The binder covers a mixed patch on ADP-ribosylation factor 6a, a small GTPase: a strand edge and its neighboring loop, flanked by aromatic side chains on one side and a greasy helix on the other. Both the structures and the outcomes here are computed, not measured in any experiment, so whether any of these designs really binds is unknown.

Target sequence: MCQDKIRPLWRHYYTGTQGLIFVVDCADRDRIDEARQELHRIINDREMRDAIILIFANKQDLPDAMKPHEIQEKLGLTRIRDRNWYVQPSCATTGDGLYEGLTWLTSNYKS

Starting binder, 65 residues: MKYKLKVYEEDGKPYIAIFDENGEKPKILVMFPDVLSKGRDYEEYSEEEKERIERFAELIAELLQ

The starting binder lays its third strand (residues 27 to 32) along the target's strand, sharing backbone hydrogen bonds with target Q18, G19, I21 and V23. Its first strand faces target W10 and Y13, and its helix rests on target L98, Y99 and L102. Each variant below is compared with the incumbent, the best design so far.

### D11F + R52Q

Can two residues at the rim be put to better use? Binder D11, in a loop, makes only slight contact with target W10, and R52, on the helix, only grazes target T93. The swap to phenylalanine and glutamine is predicted to leave binding about the same, so the incumbent stays. F11 now reaches target I6, but Q52 touches nothing lasting and binder Y8 loses its hydrogen bond to target Y13. These small gains and losses may simply offset each other.

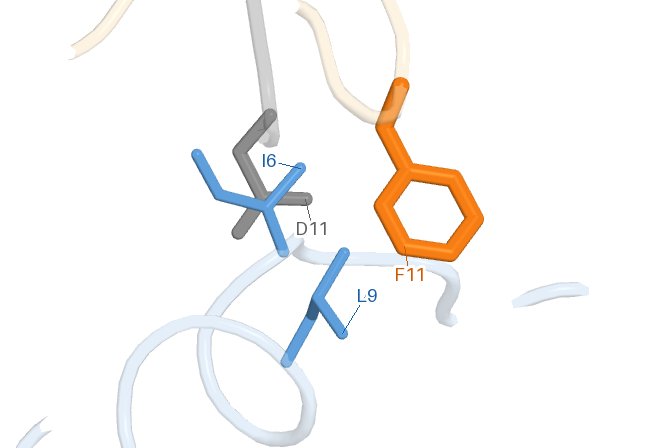
D11F beside target residues I6 and L9, with the old side chain gray, the new one orange and the target's residues blue. Each close-up shows one of several predicted models, with close polar atoms joined by dashes; the text counts only contacts that most of the models share.

### E10V + P33A

What if an acid and a proline both become small and nonpolar? Binder E10, on the first strand, lies against target W10, while P33, in the loop after the third strand, touches target F22. This variant is a better predicted binder, and both mutations are carried forward. V10 touches target W10 and Y13; A33 touches F22 and V24 and gains backbone hydrogen bonds with V23. Alanine probably helps there because proline restricts backbone hydrogen bonding, though the two changes are not separated.

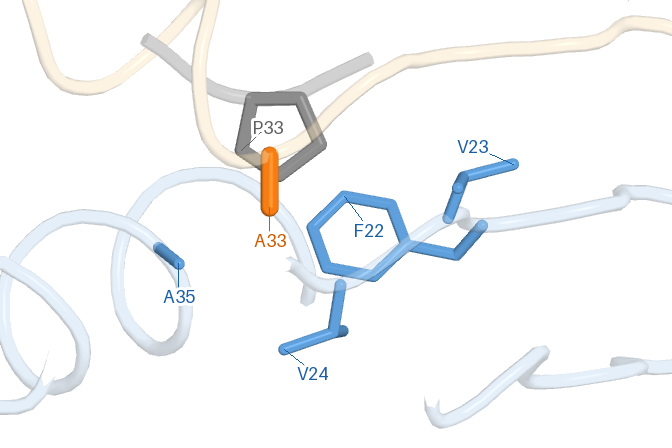
P33A beside target residues F22, V23, V24 and A35.

### L29Q + M31I

Does the middle of the third strand prefer grease or polarity? Binder L29 touches target Y14 and L20, and M31 touches L20, F22 and I42. With L29Q and M31I together, the modelled interface improves, and both become part of the incumbent. Q29's side chain hydrogen-bonds to target T17 and to the backbone of Y13, while I31 keeps all of M31's contacts. The new polar contacts are a likely reason, since glutamine can form side-chain hydrogen bonds that leucine cannot.

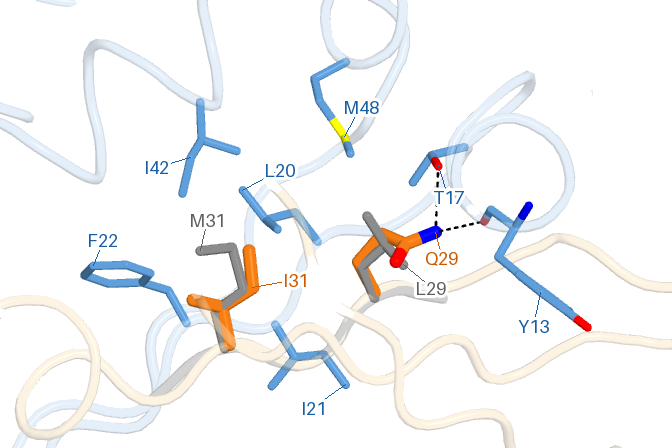
L29Q and M31I beside target residues Y13, T17, L20, I21, F22, I42 and M48.

### Y8F + Y15V

How much do two binder tyrosines matter? Y8, on the first strand, touches target W10, Y13 and Y14; Y15, on the second, touches Y14. Replacing them is predicted to weaken binding greatly, and the incumbent stands. F8 keeps only Y13, V15 has no lasting contact, and the binder shifts in its pose. Valine is much smaller than tyrosine, which may explain the empty spot at 15, but the variant cannot say which mutation costs more.

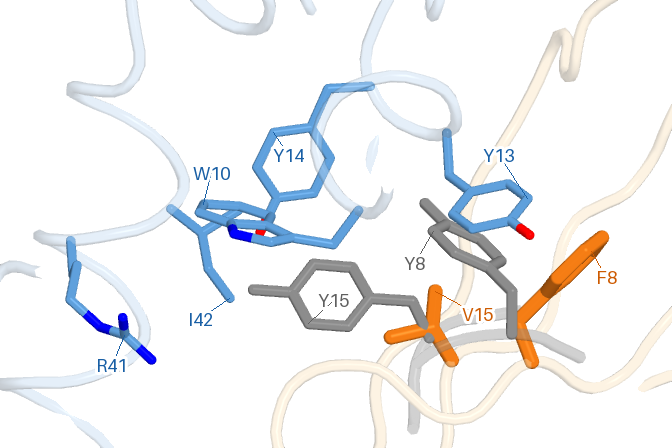
Y8F and Y15V beside target residues W10, Y13, Y14, R41 and I42.

### P26L + Q29P

Can proline move from the loop into the strand? Binder P26 sits against target Q18 and Y109, and Q29 holds T17, the backbone of Y13 and the strand partners G19 and I21. The variant is a far poorer predicted binder and is dropped. L26 finds no stable partner, and P29 keeps only T17 and a backbone link to I21. Proline's limited backbone hydrogen bonding probably suits a pairing strand badly.

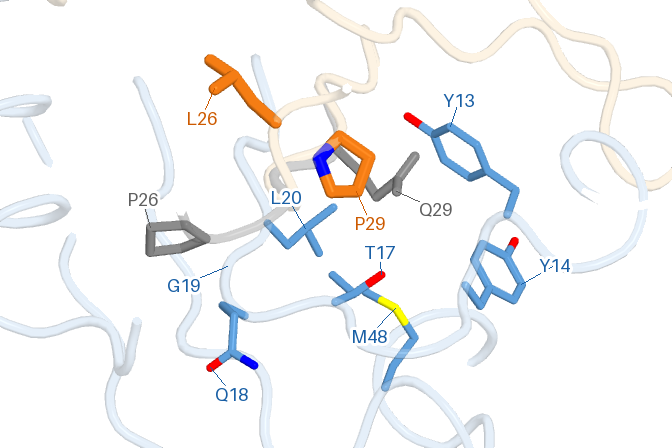
P26L and Q29P beside target residues Y13, Y14, T17, Q18, G19, L20 and M48.

### K27G + A33D

What do the two ends of the third strand need? Binder K27's side chain hydrogen-bonds to the backbone of target H12 and T15, and A33 touches F22 and V24 while pairing with V23. Changing both is computed to be strongly unfavorable, so neither is kept. G27 retains its strand pairing but has no side chain to reach H12 or T15. D33 touches F22 and A35 and loses the pairing with V23. A charged group beside nonpolar residues is a plausible part of the problem.

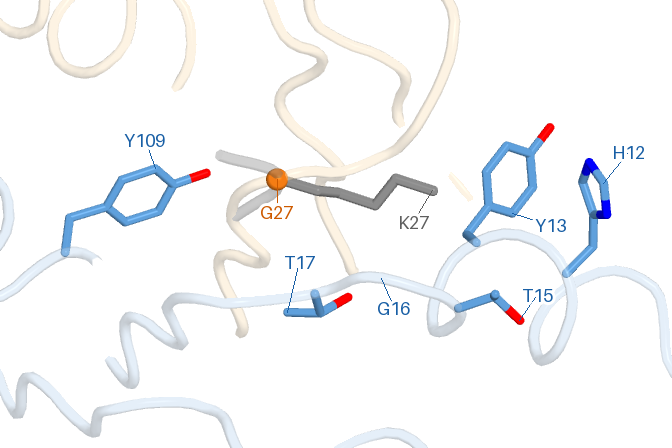
K27G beside target residues H12, Y13, T15, G16, T17 and Y109.

### Y15L + F32A

Can smaller nonpolar side chains replace two aromatic ones? Binder Y15 touches target Y14, and F32, at the end of the third strand, covers V23. The modelled interaction gets much weaker, and the incumbent is unchanged. L15 turns to target W10 and Y13, A32 hardly reaches V23, and the shifted pose costs binder K6 and Y8 contacts with the aromatic patch. Alanine's small size may leave V23 poorly covered.

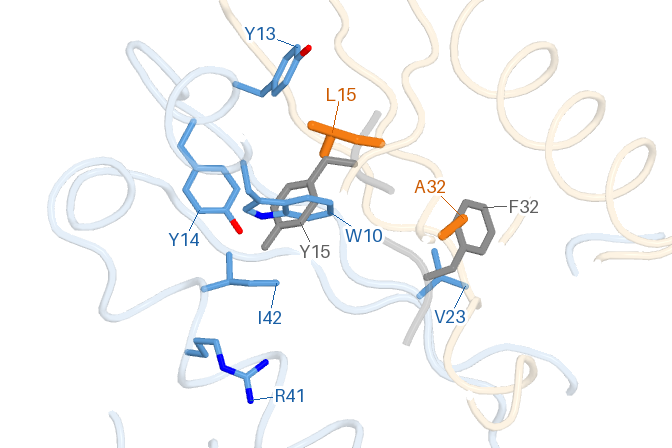
Y15L and F32A beside target residues W10, Y13, Y14, V23, R41 and I42.

### F19M + I60K

Will the helix accept a charge? Binder I60 sits on target I21 and L102, while F19, on the second strand, touches Y13. The pair is predicted to weaken binding, and it is not adopted. M19 still touches Y13, and K60 still touches I21 and L102, adding target F56. The contact list therefore explains little; a charge in greasy surroundings is one possible cost.

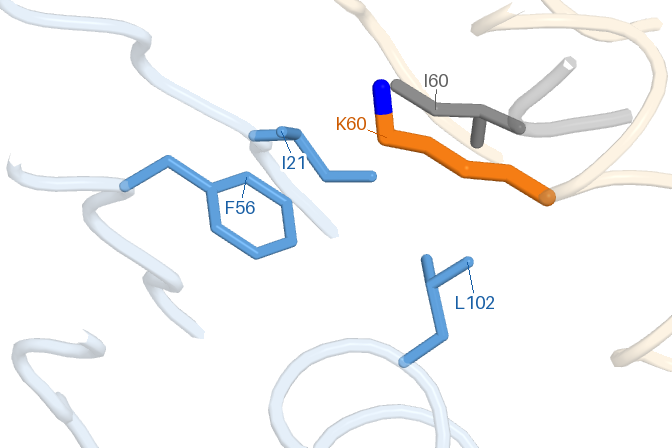
I60K beside target residues I21, F56 and L102.

### I28N + L64F

What happens when a strand residue turns polar and a helix residue turns aromatic? Binder I28 sits among target G19, I21 and L105, and L64 touches L102. The variant is a far poorer predicted binder, and the incumbent remains. The model no longer settles on a reliable placement, so new contacts cannot be read. Polar asparagine in place of isoleucine is a reasonable suspect, but L64F changes at the same time.

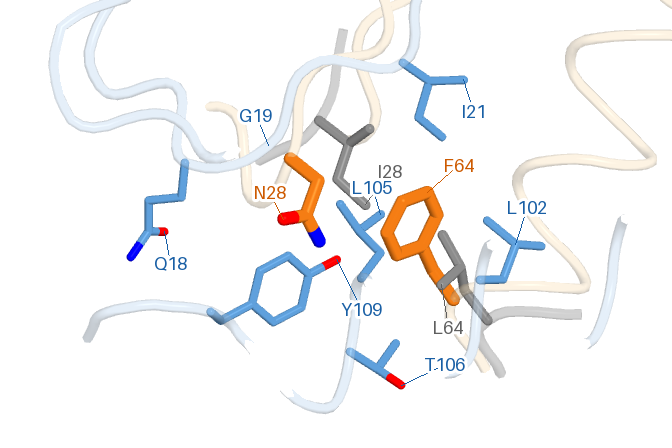
I28N and L64F, laid onto the earlier design's pose, beside target residues Q18, G19, I21, L102, L105, T106 and Y109.

### F19E + L59I

Is the contact between binder F19 and target Y13 needed, and does the shape of L59 matter against target L98? Swapping in glutamate and isoleucine makes no real difference to predicted binding, so the incumbent stays as it was. E19 has no lasting contact and I59 only brushes L98. The lost contacts would suggest a penalty that the prediction does not show, and nothing in the interface explains why.

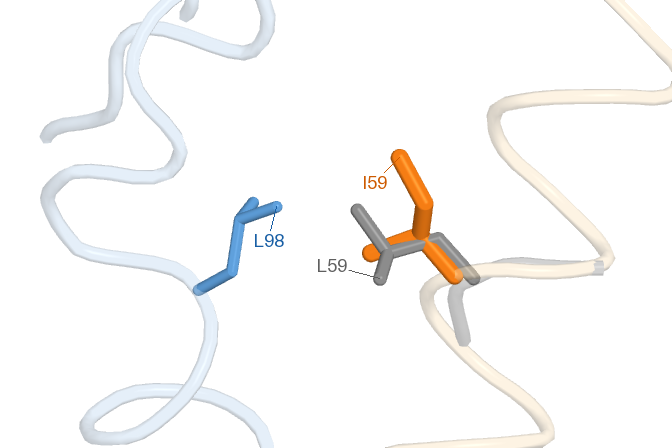
L59I beside target residue L98.

### F19I + L59P

Does a proline fit in the helix? Binder L59 lies against target L98, and F19 against Y13. This combination is a poorer predicted binder and goes no further. I19 keeps its contact with Y13, whereas P59 loses L98 and nearby L64 loses L102. Proline tends to disrupt helices, so L59P is the likelier culprit, though not a proven one.

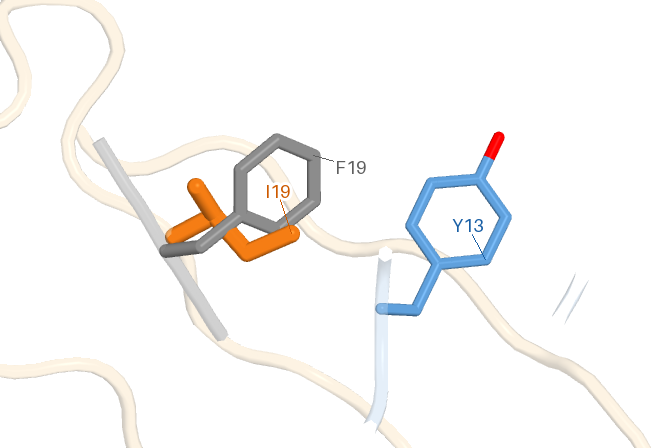
F19I beside target residue Y13.

### K6E + Q29L

Would leucine do just as well at 29 in the current design? Binder Q29 makes its hydrogen bonds to T17 and the backbone of Y13, and K6, on the first strand, touches Y13. With both changed, the modelled interface deteriorates, and Q29 and K6 are retained. L29 touches target Y14, L20 and M48 and keeps the strand pairing, but a nonpolar side chain cannot replace the polar bonds. E6 also loses Y13, so the blame is shared.

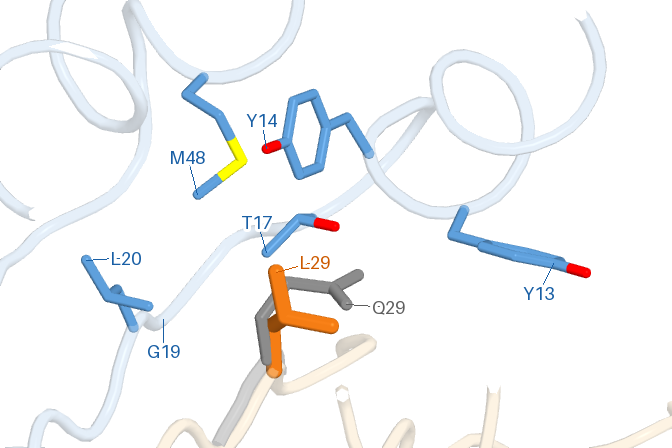
Q29L beside target residues Y13, Y14, T17, G19, L20 and M48.

### E9K + I28F

Can position 28 hold a larger nonpolar residue? Binder I28 touches target G19, I21 and L105, while E9 only skims W10. Predicted binding is essentially level with the incumbent, which is kept. F28 holds on to G19 and L105 and trades I21 for Y109; K9 skims W10 just as before. Phenylalanine probably passes because it stays nonpolar.

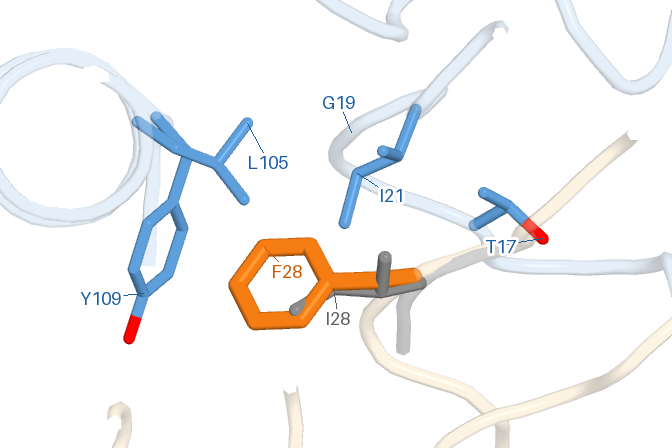
I28F beside target residues T17, G19, I21, L105 and Y109.

### V7Y + V10K + L36E + I60L

What do four changes do at once? Binder V7 touches nothing lasting, V10 lies on target W10, L36 touches E38, and I60 covers I21 and L102. Together they are predicted to strengthen binding, and all four join the incumbent. K10 stays on W10, adds Y14 and forms a salt bridge with target D45, despite nearby R41. L60 adds target F56 and L98. Y7 and E36 make no stable contact. Opposite charges at 10 and D45 may help, but no single mutation can claim the gain.

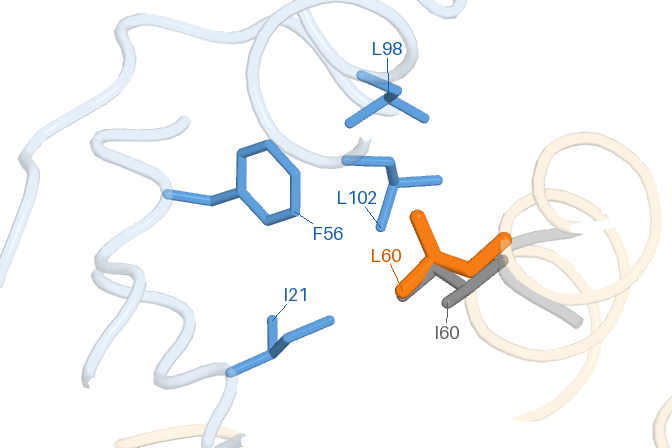
I60L beside target residues I21, F56, L98 and L102.

### K25D + F32H

Does V23 accept a more polar partner? Binder F32 covers target V23, and K25, in a loop, just brushes Q18. The variant is computed to be unfavorable, and the incumbent holds. H32 hardly meets V23, and D25 touches nothing. Histidine is more polar than phenylalanine, a likely poorer match for valine, even though binder D34 picks up contacts with V23 and V24.

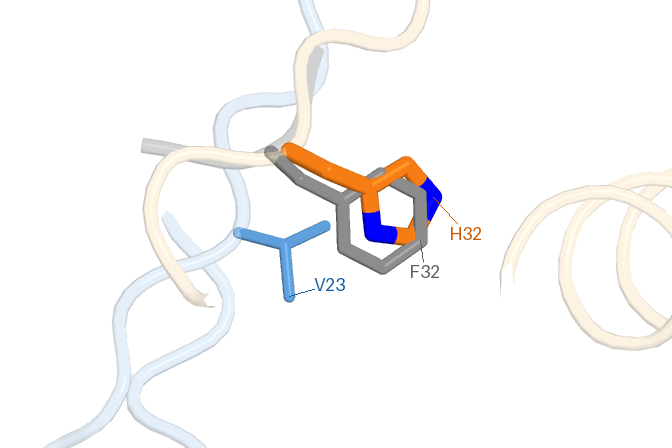
F32H beside target residue V23.

### P26A + L60V

Can two side chains be trimmed? Binder P26 touches target Q18 and Y109, and L60 reaches I21, F56, L98 and L102. The modelled interaction gets far weaker, so both originals stay. A26 keeps only Y109, V60 keeps only L102, and K10 leaves W10 and Y14 as the pose shifts. Valine is shorter than leucine, which probably accounts for some of the lost reach.

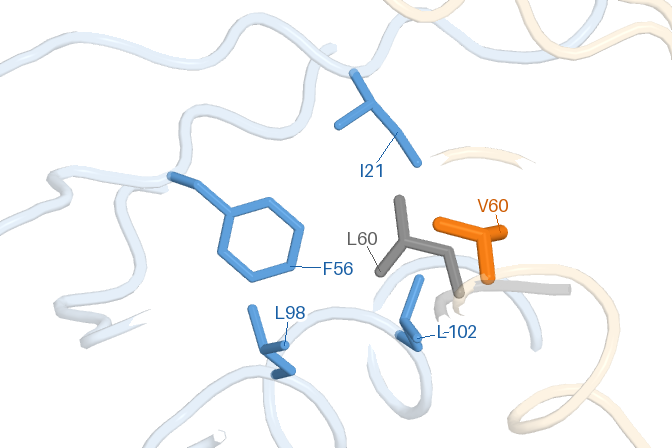
L60V beside target residues I21, F56, L98 and L102.

### K25L + L64W

Is there room for tryptophan near the helix's end? Binder L64 touches target L102, and K25 brushes Q18. Binding is predicted to weaken, and the incumbent is untouched. W64 moves to L105 and T106, L25 still only brushes Q18, and L60 loses target F56. Tryptophan's bulk may be disturbing its neighbors.

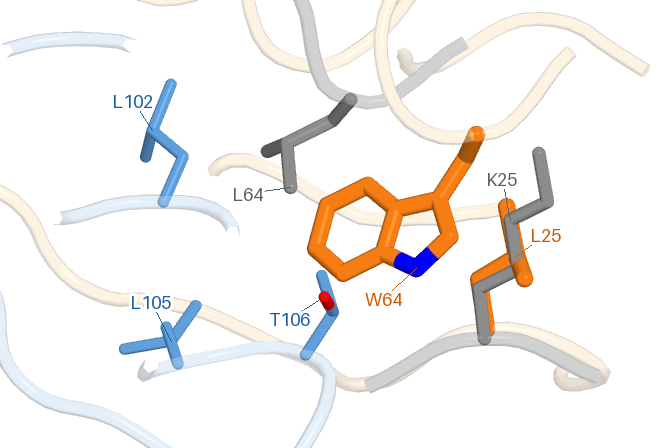
K25L and L64W beside target residues L102, L105 and T106.

### I31L + L59M

Are nonpolar side chains interchangeable here? Binder I31 touches target L20, F22 and I42 and pairs with I21 and V23; L59 rests on L98. The variant is predicted to perform about as well as the incumbent, which is not replaced. The pose differs: L31 pairs with G19 and I21 and touches L20 and M48, while M59 spans L98, Y99 and L102. Both new residues stay nonpolar, which may be why little is lost.

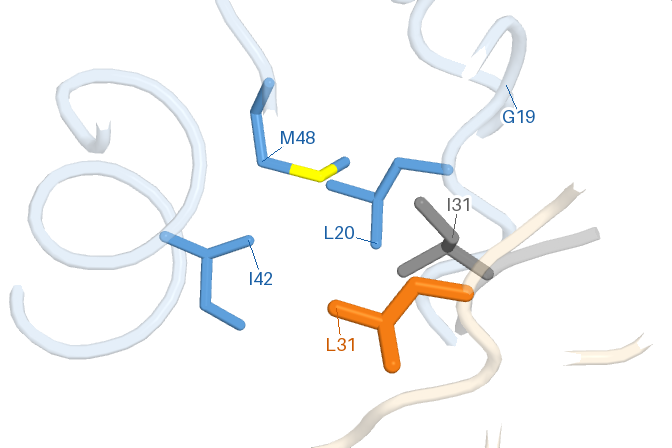
I31L, with the old binder laid onto the new pose, beside target residues G19, L20, I42 and M48.

### K6F + Q29L + F56N + L63K

How does the interface respond to four changes across strand and helix? Binder K6 touches target Y13, Q29 hydrogen-bonds to T17 and the backbone of Y13, F56 sits among target V23, F56, A92 and L98, and L63 covers L98 and L102. The result is a much poorer predicted binder, and none is kept. F6 and N56 make only slight contacts, L29 lacks the polar bonds, and K63 trades L98 for Y99 and T103. Polar asparagine probably suits that nonpolar pocket poorly, but the loss belongs to the whole set.

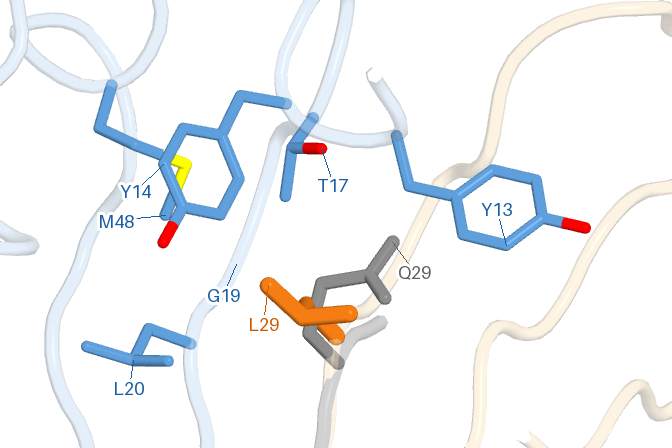
Q29L beside target residues Y13, Y14, T17, G19, L20 and M48.

### The final design

The best design overall is the V7Y + V10K + L36E + I60L variant, which also carries L29Q, M31I and P33A. It is predicted to bind far better than the starting binder.

Final binder: MKYKLKYYEKDGKPYIAIFDENGEKPKIQVIFADVESKGRDYEEYSEEEKERIERFAELLAELLQ

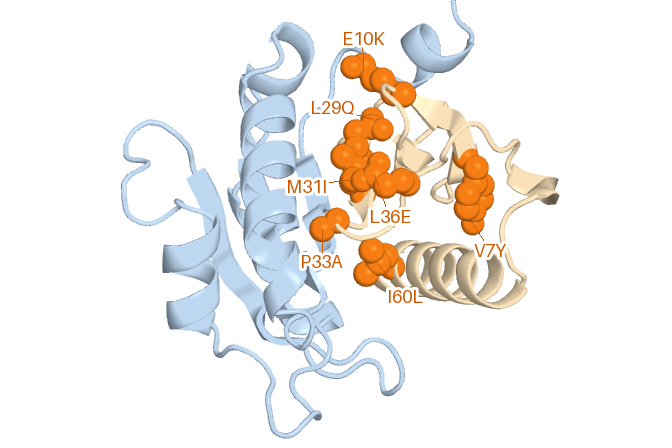
The whole final complex, with the target pale blue, the binder pale orange and the side chains that differ from the start shown as orange spheres.

### What this target wants from a binder

The predictions favor a third strand that pairs cleanly with the target's strand. Position 28 should be large and nonpolar: phenylalanine holds level, while the variant with asparagine fails badly. Glutamine looks best at 29, since both returns to leucine and the change to proline score worse, always alongside other mutations. Position 31 takes isoleucine or leucine, 32 seems to want phenylalanine over V23, and 33 favors small alanine over aspartate. Keeping K27 and P26 also looks prudent.

On the first two strands, tyrosines at 8 and 15 suit the aromatic patch of W10, Y13 and Y14, and lysine at 10 can meet D45. Position 19 seems forgiving, as even glutamate there costs nothing visible.

On the helix, nonpolar residues should face I21, F56, L98 and L102. Leucine is the favored choice at 60, while 59 tolerates isoleucine or methionine. Avoid proline in the strand or helix, charges or polar groups in the greasy core, and oversized residues at 64. Most of these lessons come from mutations tested together, so they are leads rather than rules.